The target is the tellurite resistance protein TerB from Geobacteraceae, possibly a single domain of it.

Target sequence: MSQDAVERFLGRIATDEKFRGQAKLSVSMACVNEGLVVSEEEMSALKRIDFILFELISHTIDDSIKRC

The site is largely helical, mixing charged side chains with hydrophobic ones. The binder is an antibody Fv.

Starting design: VH: QVQLVQSGAEVKKPGASVKVSCKASGYTFTSSLIHWVRQAPGQGLEWMGTIDPKNGLTNYAQKFQGRVSMTRDTSTSTVYMELSSLRYEDTAVYYCAREFYDSPNGYFLASYGYLDYWGQGTLVTVSS VL: QSVLTQPASVSGSPGQSITISCTGTSSDVEDLDFLSWYQQHPGKAPKLMIYEVSKRPSGVSSRFSGSKSGNTASLTISGLQAEDEADYYCFSTANSSNNVFGGGTKLTVL

Structure prediction before any mutation:
């Protein structure tokens, strides 16, 4: 169940600057706001994500497949 | 040298608002989150909220939601915390603190969640 | 619910080791992965002593160490010295949208 939510989270932080900023402040609130249900273990793992690295990755993605 | 310098002490009446400033220097202002923490006389530390100076996004403690507003001015490297509808129990020393965010190159997981530099504190007294 | 419970006070004699606990609820076990410890002398701003449970910033004495087991984090001060007399707070930025300080522990050096 929650693996799909983790994959959606990862895709959103790569493609959605606003979501990435919200997650950097609070991963749990970002998940709640987007209806992403993850376990506490998955939540802790998501908090270890290097958000600066994902920002860099987003610059390699064509703007046509990123969110505003 | 990283430094956070806060505005001076304030005396306010119940129902008023207070706005405390915290000027950062010695590092790239937009690279680190800033937290606000208060301490009532003789009491422990209480987290109030966080602001990301890069984009202005905030995360407030539930207790303060609706009464606190955190803003920043990147041109002056300054963050602000405004607390409204002041009550006697809001009498406290208010601190700003920098959260160090370590994003190691390559494949290392990020390290964060600690407050490595603190301002000197701002006493806000709520008194009739 | 993010609550971090610390003993109100602990005491020790110079040269001894003491340990200060910081206990979350069972639902807060993952909150302790990002736990930090702060020392505060009277009238001063807090100082970071330990971050990410057990890591020590540059300039902090190796007499300070941190650990966790289950839902309890611990700060251990070995070779207790008079200047260690202060208040100590744990802080967690992990899980559940809320950052929280423990209630604080007053360390008295006898």
């Amino acid at each position: 169940m929650s693996q799909d939510a983790v994959e959606r989270f990862l895709g959103r932080i790569a493609t959605d600057e606003k979501f990435r900023g919200q997650a950097k402040l609070s991963v749990s609130m970002a998940c709640v706001n987007e209806g992403l249900v993850v376990s506490e273990e998955e939540m802790s793992a998501l908090k270890r994500i290097d958000f600066i690295l994902f920002e860099l990755i987003s610059h390699t993605i064509d703007d046509s497949i990123k969110r505003c | 040298q990283v430094q956070l310098v806060q505005s001076g002490a304030e005396v306010k009446k119940p129902g008023a608002s207070v706005k405390v400033s915290c000027k950062a220097s010695g590092y790239t202002f937009t690279s680190s989150l800033i937290h606000w923490v208060r301490q009532a006389p003789g009491q422990g530390l209480e987290w109030m909220g966080t602001i990301d100076p890069k984009n202005g996004l905030t995360n407030y403690a539930q207790k303060f939601q609706g009464r606190v507003s955190m803003t920043r001015d990147t041109s002056t490297s300054t963050v602000y915390m405004e607390l409204s509808s002041l009550r006697y129990e809001d009498t406290a020393v208010y601190y700003c603190a920098r959260e160090f965010y370590d994003s190691p190159n390559g494949y290392f997981l990020a390290s964060y969640g600690y407050l490595d530099y603190w301002g000197q504190g701002t006493l806000v007294t709520v008194s009739s | 619910q993010s609550v971090l419970t610390q003993p109100a006070s602990v005491s020790g004699s110079p040269g001894q080791s003491i340990t200060i606990s910081c206990t979350g609820t069972s639902s807060d076990v993952e909150d302790l992965d990002f736990l930090s410890w702060y020392q505060q002398h009277p009238g001063k701003a807090p100082k970071l002593m330990i971050y990410e449970v057990s890591k020590r910033p540059s300039g902090v004495s190796s007499r300070f160490s941190g650990s966790k087991s289950g839902n309890t984090a611990s700060l251990t001060i070995s070779g207790l010295q008079a200047e260690d007399e202060a208040d100590y707070y744990c802080f967690s930025t992990a899980n559940s949208s809320n950052n929280v300080f423990g209630g604080g522990t007053k360390l008295t050096v006898l």

H: and L: mark heavy- and light-chain residues, numbered sequentially along each chain; unprefixed residues are the target's. All structures and effects come from computational prediction, not measurement. Each trial is compared with the parent sequence, the best design so far.

## Trial 1

What do H:Ser103Leu and H:Leu109Phe, both in CDR-H3, do to binding?

Result: Predicted affinity is about unchanged, and neither is kept. Leucine cannot make serine's hydrogen bond to Asp50, while phenylalanine packs against Arg48 as its predecessor did. A new backbone hydrogen bond from L:Asn95 to Ser28 may offset the loss.

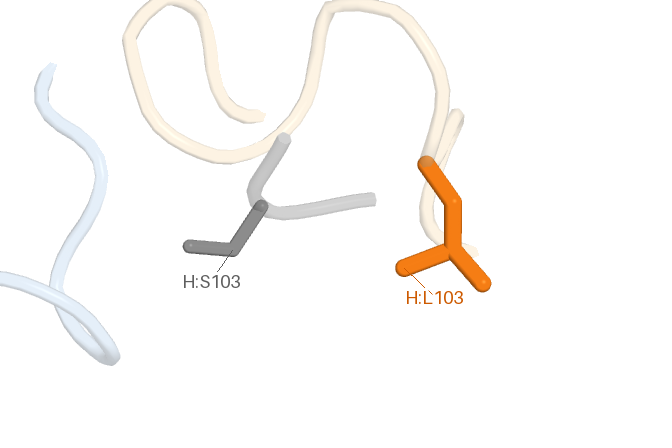
H:Ser103Leu, with the old binder overlaid on the new pose, shows the old side chain gray and the new orange; target residues, blue elsewhere, are too distant to draw. In every panel, a dashed line is a polar contact in that particular model; some don't hold up in repeat predictions, and the text doesn't count them.

## Trial 2

How does L:Glu30Gly, in CDR-L1, fare?

Result: It is predicted to be tolerated, without gain, and is not kept. Glycine removes a negative charge near Glu40 but makes no lasting contact, suggesting that this repulsion costs little.

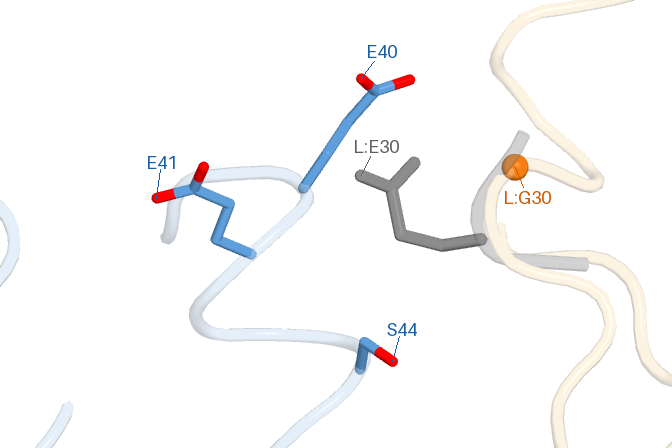
L:Glu30Gly is shown with Glu40, Glu41 and Ser44.

## Trial 3

What follows from H:Ile51Thr in CDR-H2 with H:Ala110Gly in CDR-H3?

Result: The pair is predicted to improve binding and enters the parent sequence. H:Thr51 loses a marginal contact with Leu25. H:Ala110 packed against Asp50 and formed a backbone hydrogen bond with Arg48; glycine only brushes Lys24 and Phe51.

The pose shifts. H:Ser111 now pairs its backbone with that of Lys24 and packs against Leu25, and H:Leu109 replaces H:Tyr101 against Ile52. Hydrogen bonds from H:Ser103 to Asp50 and L:Ala94 to Lys47 disappear. Glycine's flexibility may let the loop resettle, though neither mutation is tested alone.

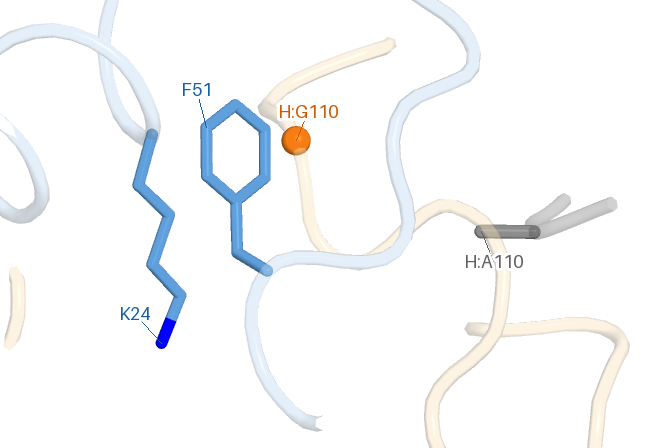
H:Ala110Gly is shown with Lys24 and Phe51, the old binder overlaid on the new pose.

## Trial 4

What happens with H:Leu33Ile in CDR-H1 and L:Asp31Glu in CDR-L1?

Result: Predicted affinity falls sharply, and both are discarded. In the parent sequence, H:Leu33 packs against Leu25, while L:Asp31 hydrogen-bonds to Ser44 and forms a salt bridge with Lys47. Altered branching or extra length could disturb these contacts, but the variant cannot be placed reliably, so the cause is uncertain.

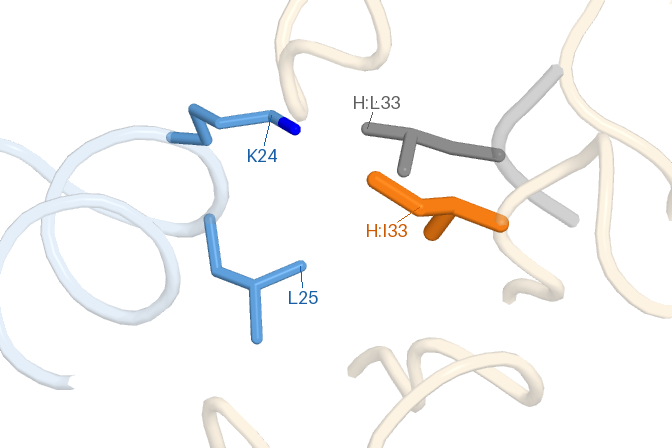
H:Leu33Ile is shown with Lys24 and Leu25.

## Trial 5

How do H:Leu57Tyr in CDR-H2 and H:Gly106Lys in CDR-H3 affect binding?

Result: Predicted binding holds level, so the parent sequence stays. The larger tyrosine keeps leucine's contact with Gly21 and reaches Lys18; position H:106 stays off the target. L:Asn95 gains contacts with Ser28, Met43 and Lys47. Why these additions bring no benefit is unclear.

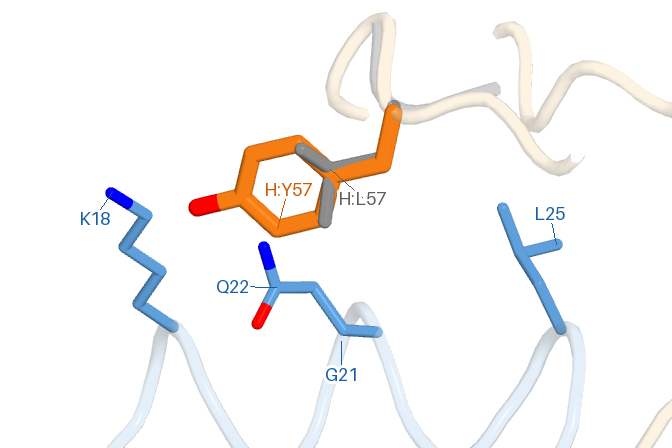
H:Leu57Tyr is shown with Lys18, Gly21, Gln22 and Leu25.

## Trial 6

What is the effect of H:Phe108Ala in CDR-H3 with L:Leu32Val in CDR-L1?

Result: Both are predicted to be tolerated, but neither is adopted. The ring at H:108 lay against Arg48, whereas alanine meets Asp50, so a large side chain seems dispensable in this pose. Neither residue at L:32 engages the target steadily.

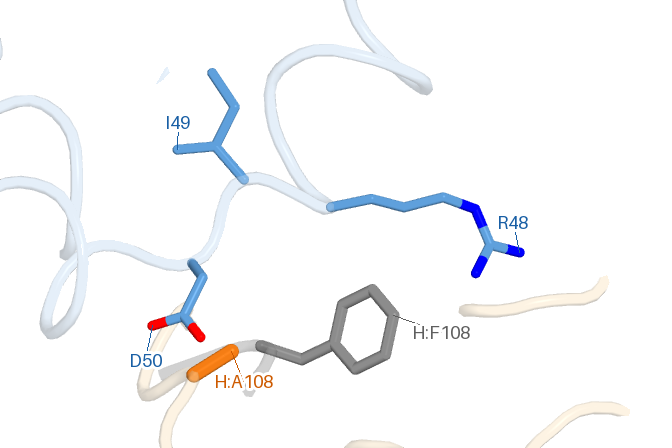
H:Phe108Ala is shown with Arg48, Ile49 and Asp50.

## Trial 7

How do L:Asp31His and L:Asp33Tyr, both in CDR-L1, fare?

Result: The variant is a poorer predicted binder and is dropped. L:Asp31 engaged Ser44 and Lys47, and L:Asp33 grazed Arg48. Replacing both acids with rings may suit this basic patch badly, although no dependable pose is available to check.

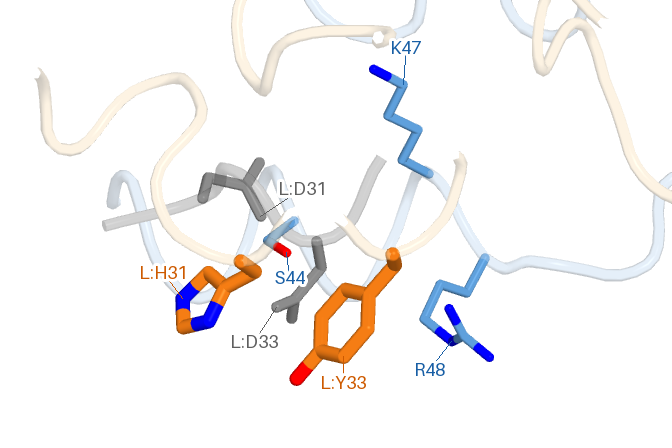
L:Asp31His and L:Asp33Tyr are shown with Ser44, Lys47 and Arg48.

## Trial 8

What do H:Gly106Glu in CDR-H3 and L:Asp31Glu in CDR-L1 do together?

Result: They are predicted to impair binding and are not kept. H:Glu106, unlike glycine, just reaches Ile52. L:Glu31 keeps aspartate's charge yet loses its bonds to Ser44 and Lys47, and L:Glu30 now rests against Ser44. Together with trial 4, this hints that glutamate is too long for L:31, though it never appears alone.

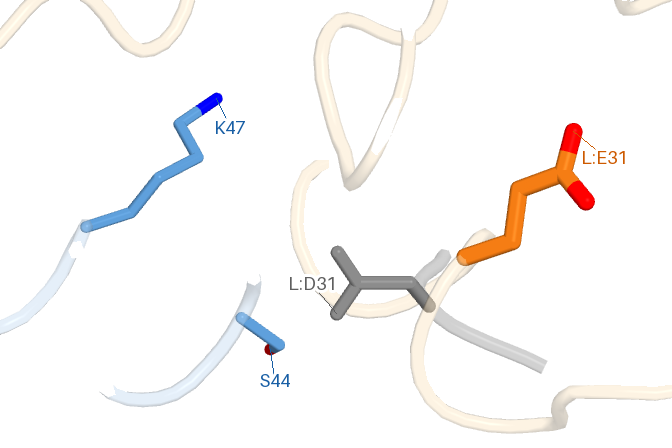
L:Asp31Glu is shown with Ser44 and Lys47.

## Trial 9

What does L:Ser27Ala, in CDR-L1, change?

Result: Predicted affinity stays much the same, as befits a peripheral position, and serine remains. Alanine loses a faint contact with Glu40. Elsewhere, H:Asn59 meets Met29 and H:Leu109 leaves Ile52.

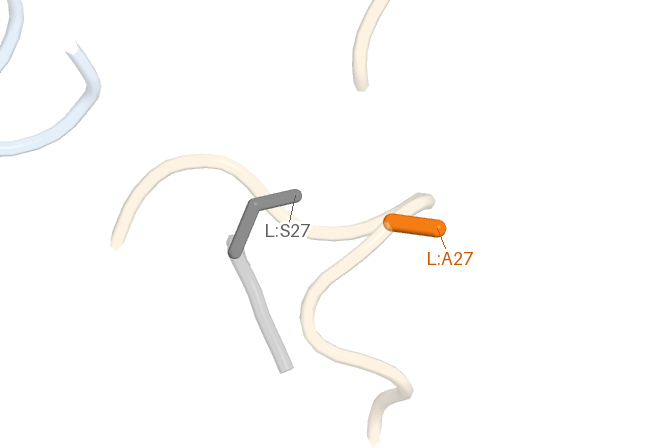
L:Ser27Ala is shown with the old binder overlaid on the new pose and no target residue near enough to draw.

## Trial 10

What follows from L:Asp31Ser in CDR-L1 with L:Thr93Glu in CDR-L3?

Result: This variant is predicted to bind more tightly and becomes the parent sequence. L:Ser31 gives up the bonds to Ser44 and Lys47 and lightly touches Glu40. However, L:Glu93 forms a salt bridge with Lys47, which threonine only grazed, and a hydrogen bond to Ser26. L:Asp33 takes over bonding to Ser44. Lys47 thus keeps an acidic partner, which may explain why losing L:Asp31 is affordable here.

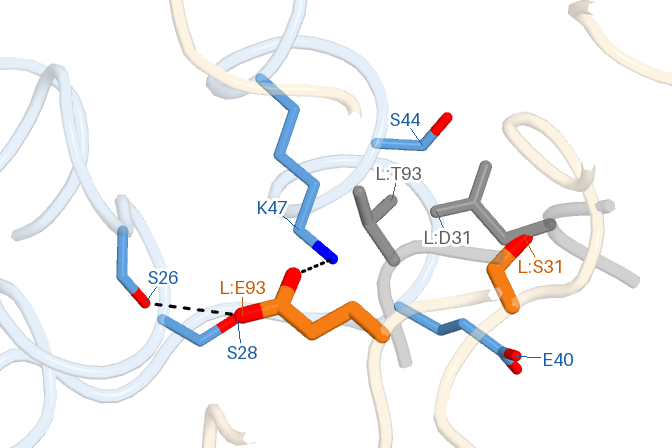
L:Asp31Ser and L:Thr93Glu are shown with Ser26, Ser28, Glu40, Ser44 and Lys47.

## Trial 11

What happens with H:Gly110Ile in CDR-H3 and L:Glu93Lys in CDR-L3?

Result: The pair is predicted to be severely damaging and is discarded. No reliable pose emerges, so either could be responsible. Isoleucine may crowd the spot where glycine skimmed Lys24 and Phe51, while lysine puts a positive charge where glutamate bonded to Ser26 and Lys47.

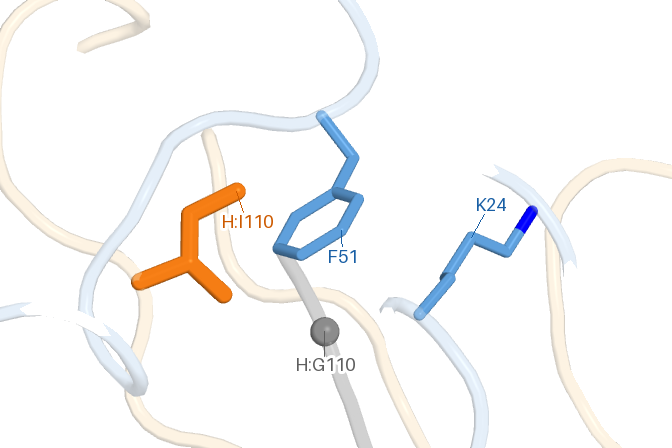
H:Gly110Ile is shown with Lys24 and Phe51, the variant overlaid on the earlier pose.

## Trial 12

How do H:Asp52Thr in CDR-H2 and H:Phe108His in CDR-H3 affect binding?

Result: The variant is predicted to bind far more weakly and is dropped. Neutral threonine loses the salt bridge with Lys24 and only brushes Leu25. H:Phe108, by now lying against Lys24 and Ile52, gives way to a histidine that meets Arg48 and hydrogen-bonds to Lys24 through its backbone.

H:Leu109 gains Phe9 and Ile49, but H:Leu33 leaves Leu25 and H:Tyr107 leaves Asp50. Since H:108 earlier tolerated alanine, the lost salt bridge is the likelier cause, though unproven.

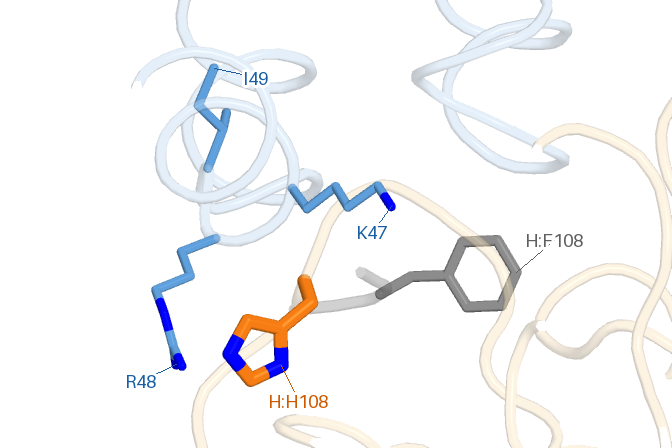
H:Phe108His is shown with Lys47, Arg48 and Ile49, the old binder overlaid on the new pose.

## Trial 13

What is the effect of H:Tyr112Ile in CDR-H3 with L:Glu52Phe in CDR-L2?

Result: Predicted affinity falls, and the parent sequence stands. Tyrosine packed against Lys47 and hydrogen-bonded to its backbone, while glutamate formed a salt bridge with Arg48. Neither hydrophobic replacement holds a contact. L:Asp33 picks up Arg48, apparently without making up the loss.

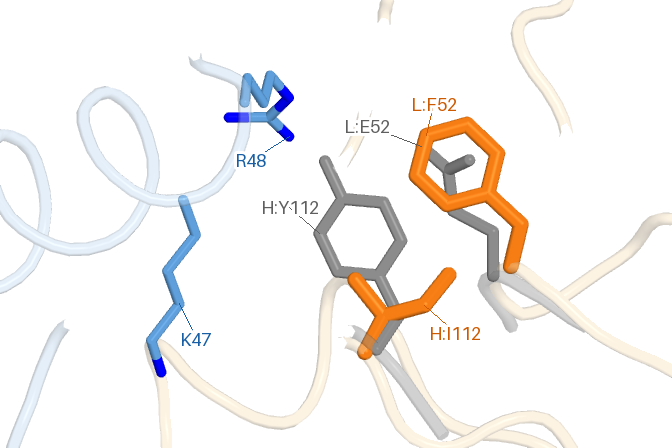
H:Tyr112Ile and L:Glu52Phe are shown with Lys47 and Arg48.

## Trial 14

How do H:Thr58Leu in CDR-H2 and L:Phe34Tyr in CDR-L1 fare?

Result: They are predicted to impair binding greatly, and neither is kept. Both residues at H:58 merely graze Leu25. Tyrosine retains phenylalanine's packing against Lys47 and Arg48, adds packing against Ser44, and hydrogen-bonds to Arg48 and the Ser44 backbone. L:Glu30 loses a salt bridge it had acquired with Lys47, but the contacts do not readily explain so large a drop.

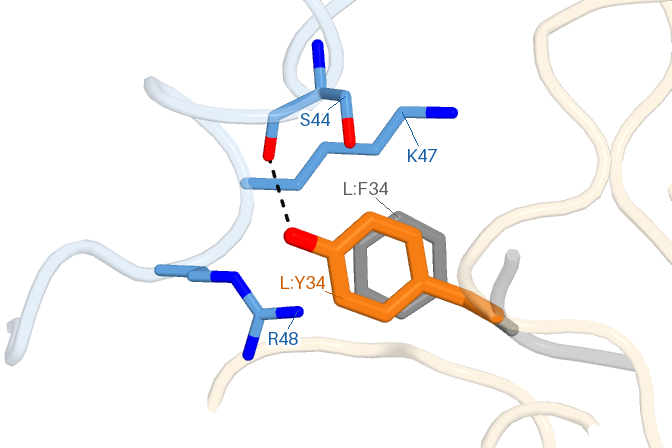
L:Phe34Tyr is shown with Ser44, Lys47 and Arg48.

## Trial 15

What does L:Ser97Gly, in CDR-L3, change?

Result: It is predicted to be advantageous and is kept. Serine packed against Met29, whereas glycine makes a backbone hydrogen bond to Ser26. Removing the side chain plausibly lets the loop adopt a shape suited to that bond.

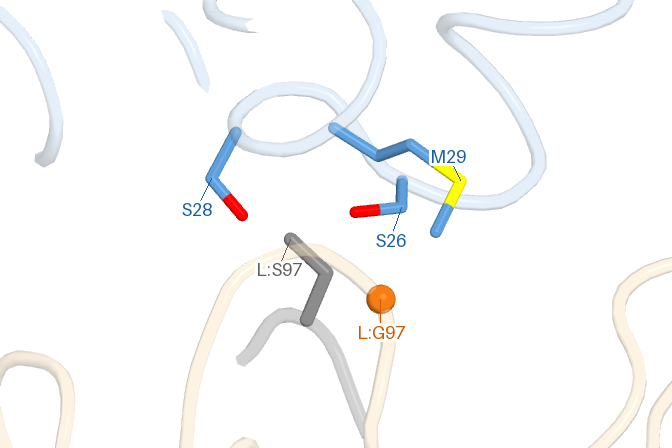
L:Ser97Gly is shown with Ser26, Ser28 and Met29.

## The final design

The best design carries H:Ile51Thr, H:Ala110Gly, L:Asp31Ser, L:Thr93Glu and L:Ser97Gly. It is a far better predicted binder than the start, with moderate confidence in its modelled interface.

Final sequence: VH: QVQLVQSGAEVKKPGASVKVSCKASGYTFTSSLIHWVRQAPGQGLEWMGTTDPKNGLTNYAQKFQGRVSMTRDTSTSTVYMELSSLRYEDTAVYYCAREFYDSPNGYFLGSYGYLDYWGQGTLVTVSS VL: QSVLTQPASVSGSPGQSITISCTGTSSDVESLDFLSWYQQHPGKAPKLMIYEVSKRPSGVSSRFSGSKSGNTASLTISGLQAEDEADYYCFSEANSGNNVFGGGTKLTVL

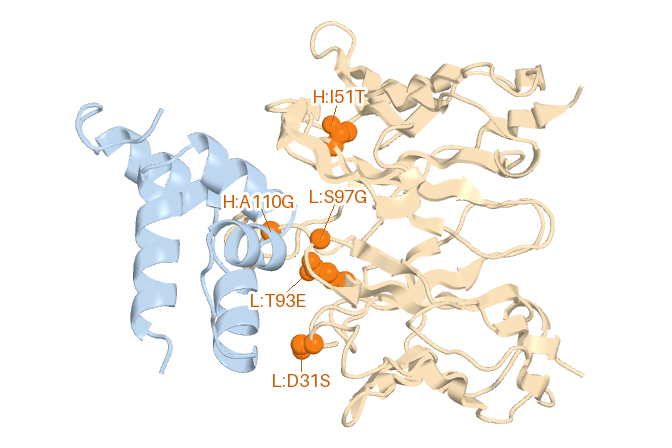
The final complex shows the target pale blue, the binder pale orange and the changed side chains as orange spheres.

## What this target wants

The predictions favor acids facing the target's basic residues: H:Asp52 at Lys24, L:Glu93 and L:Glu30 at Lys47, and L:Glu52 at Arg48. H:Lys54 supplies the opposite pairing with Glu55. They also favor keeping H:Leu33 against Leu25, and the rings of H:Tyr112 and L:Phe34 against Lys47 and, for the latter, Arg48. Glycine at H:110 and L:97 accompanies new backbone hydrogen bonds to Lys24 and Ser26.

The predictions argue against bulk at H:110 or L:31, a positive charge at L:93, and removing an acid from Lys24, Lys47 or Arg48 with nothing equivalent in its place. These warnings come from paired mutations, so individual blame is uncertain. Extra contacts alone, as with tyrosine at H:57 or L:34, do not ensure tighter predicted binding.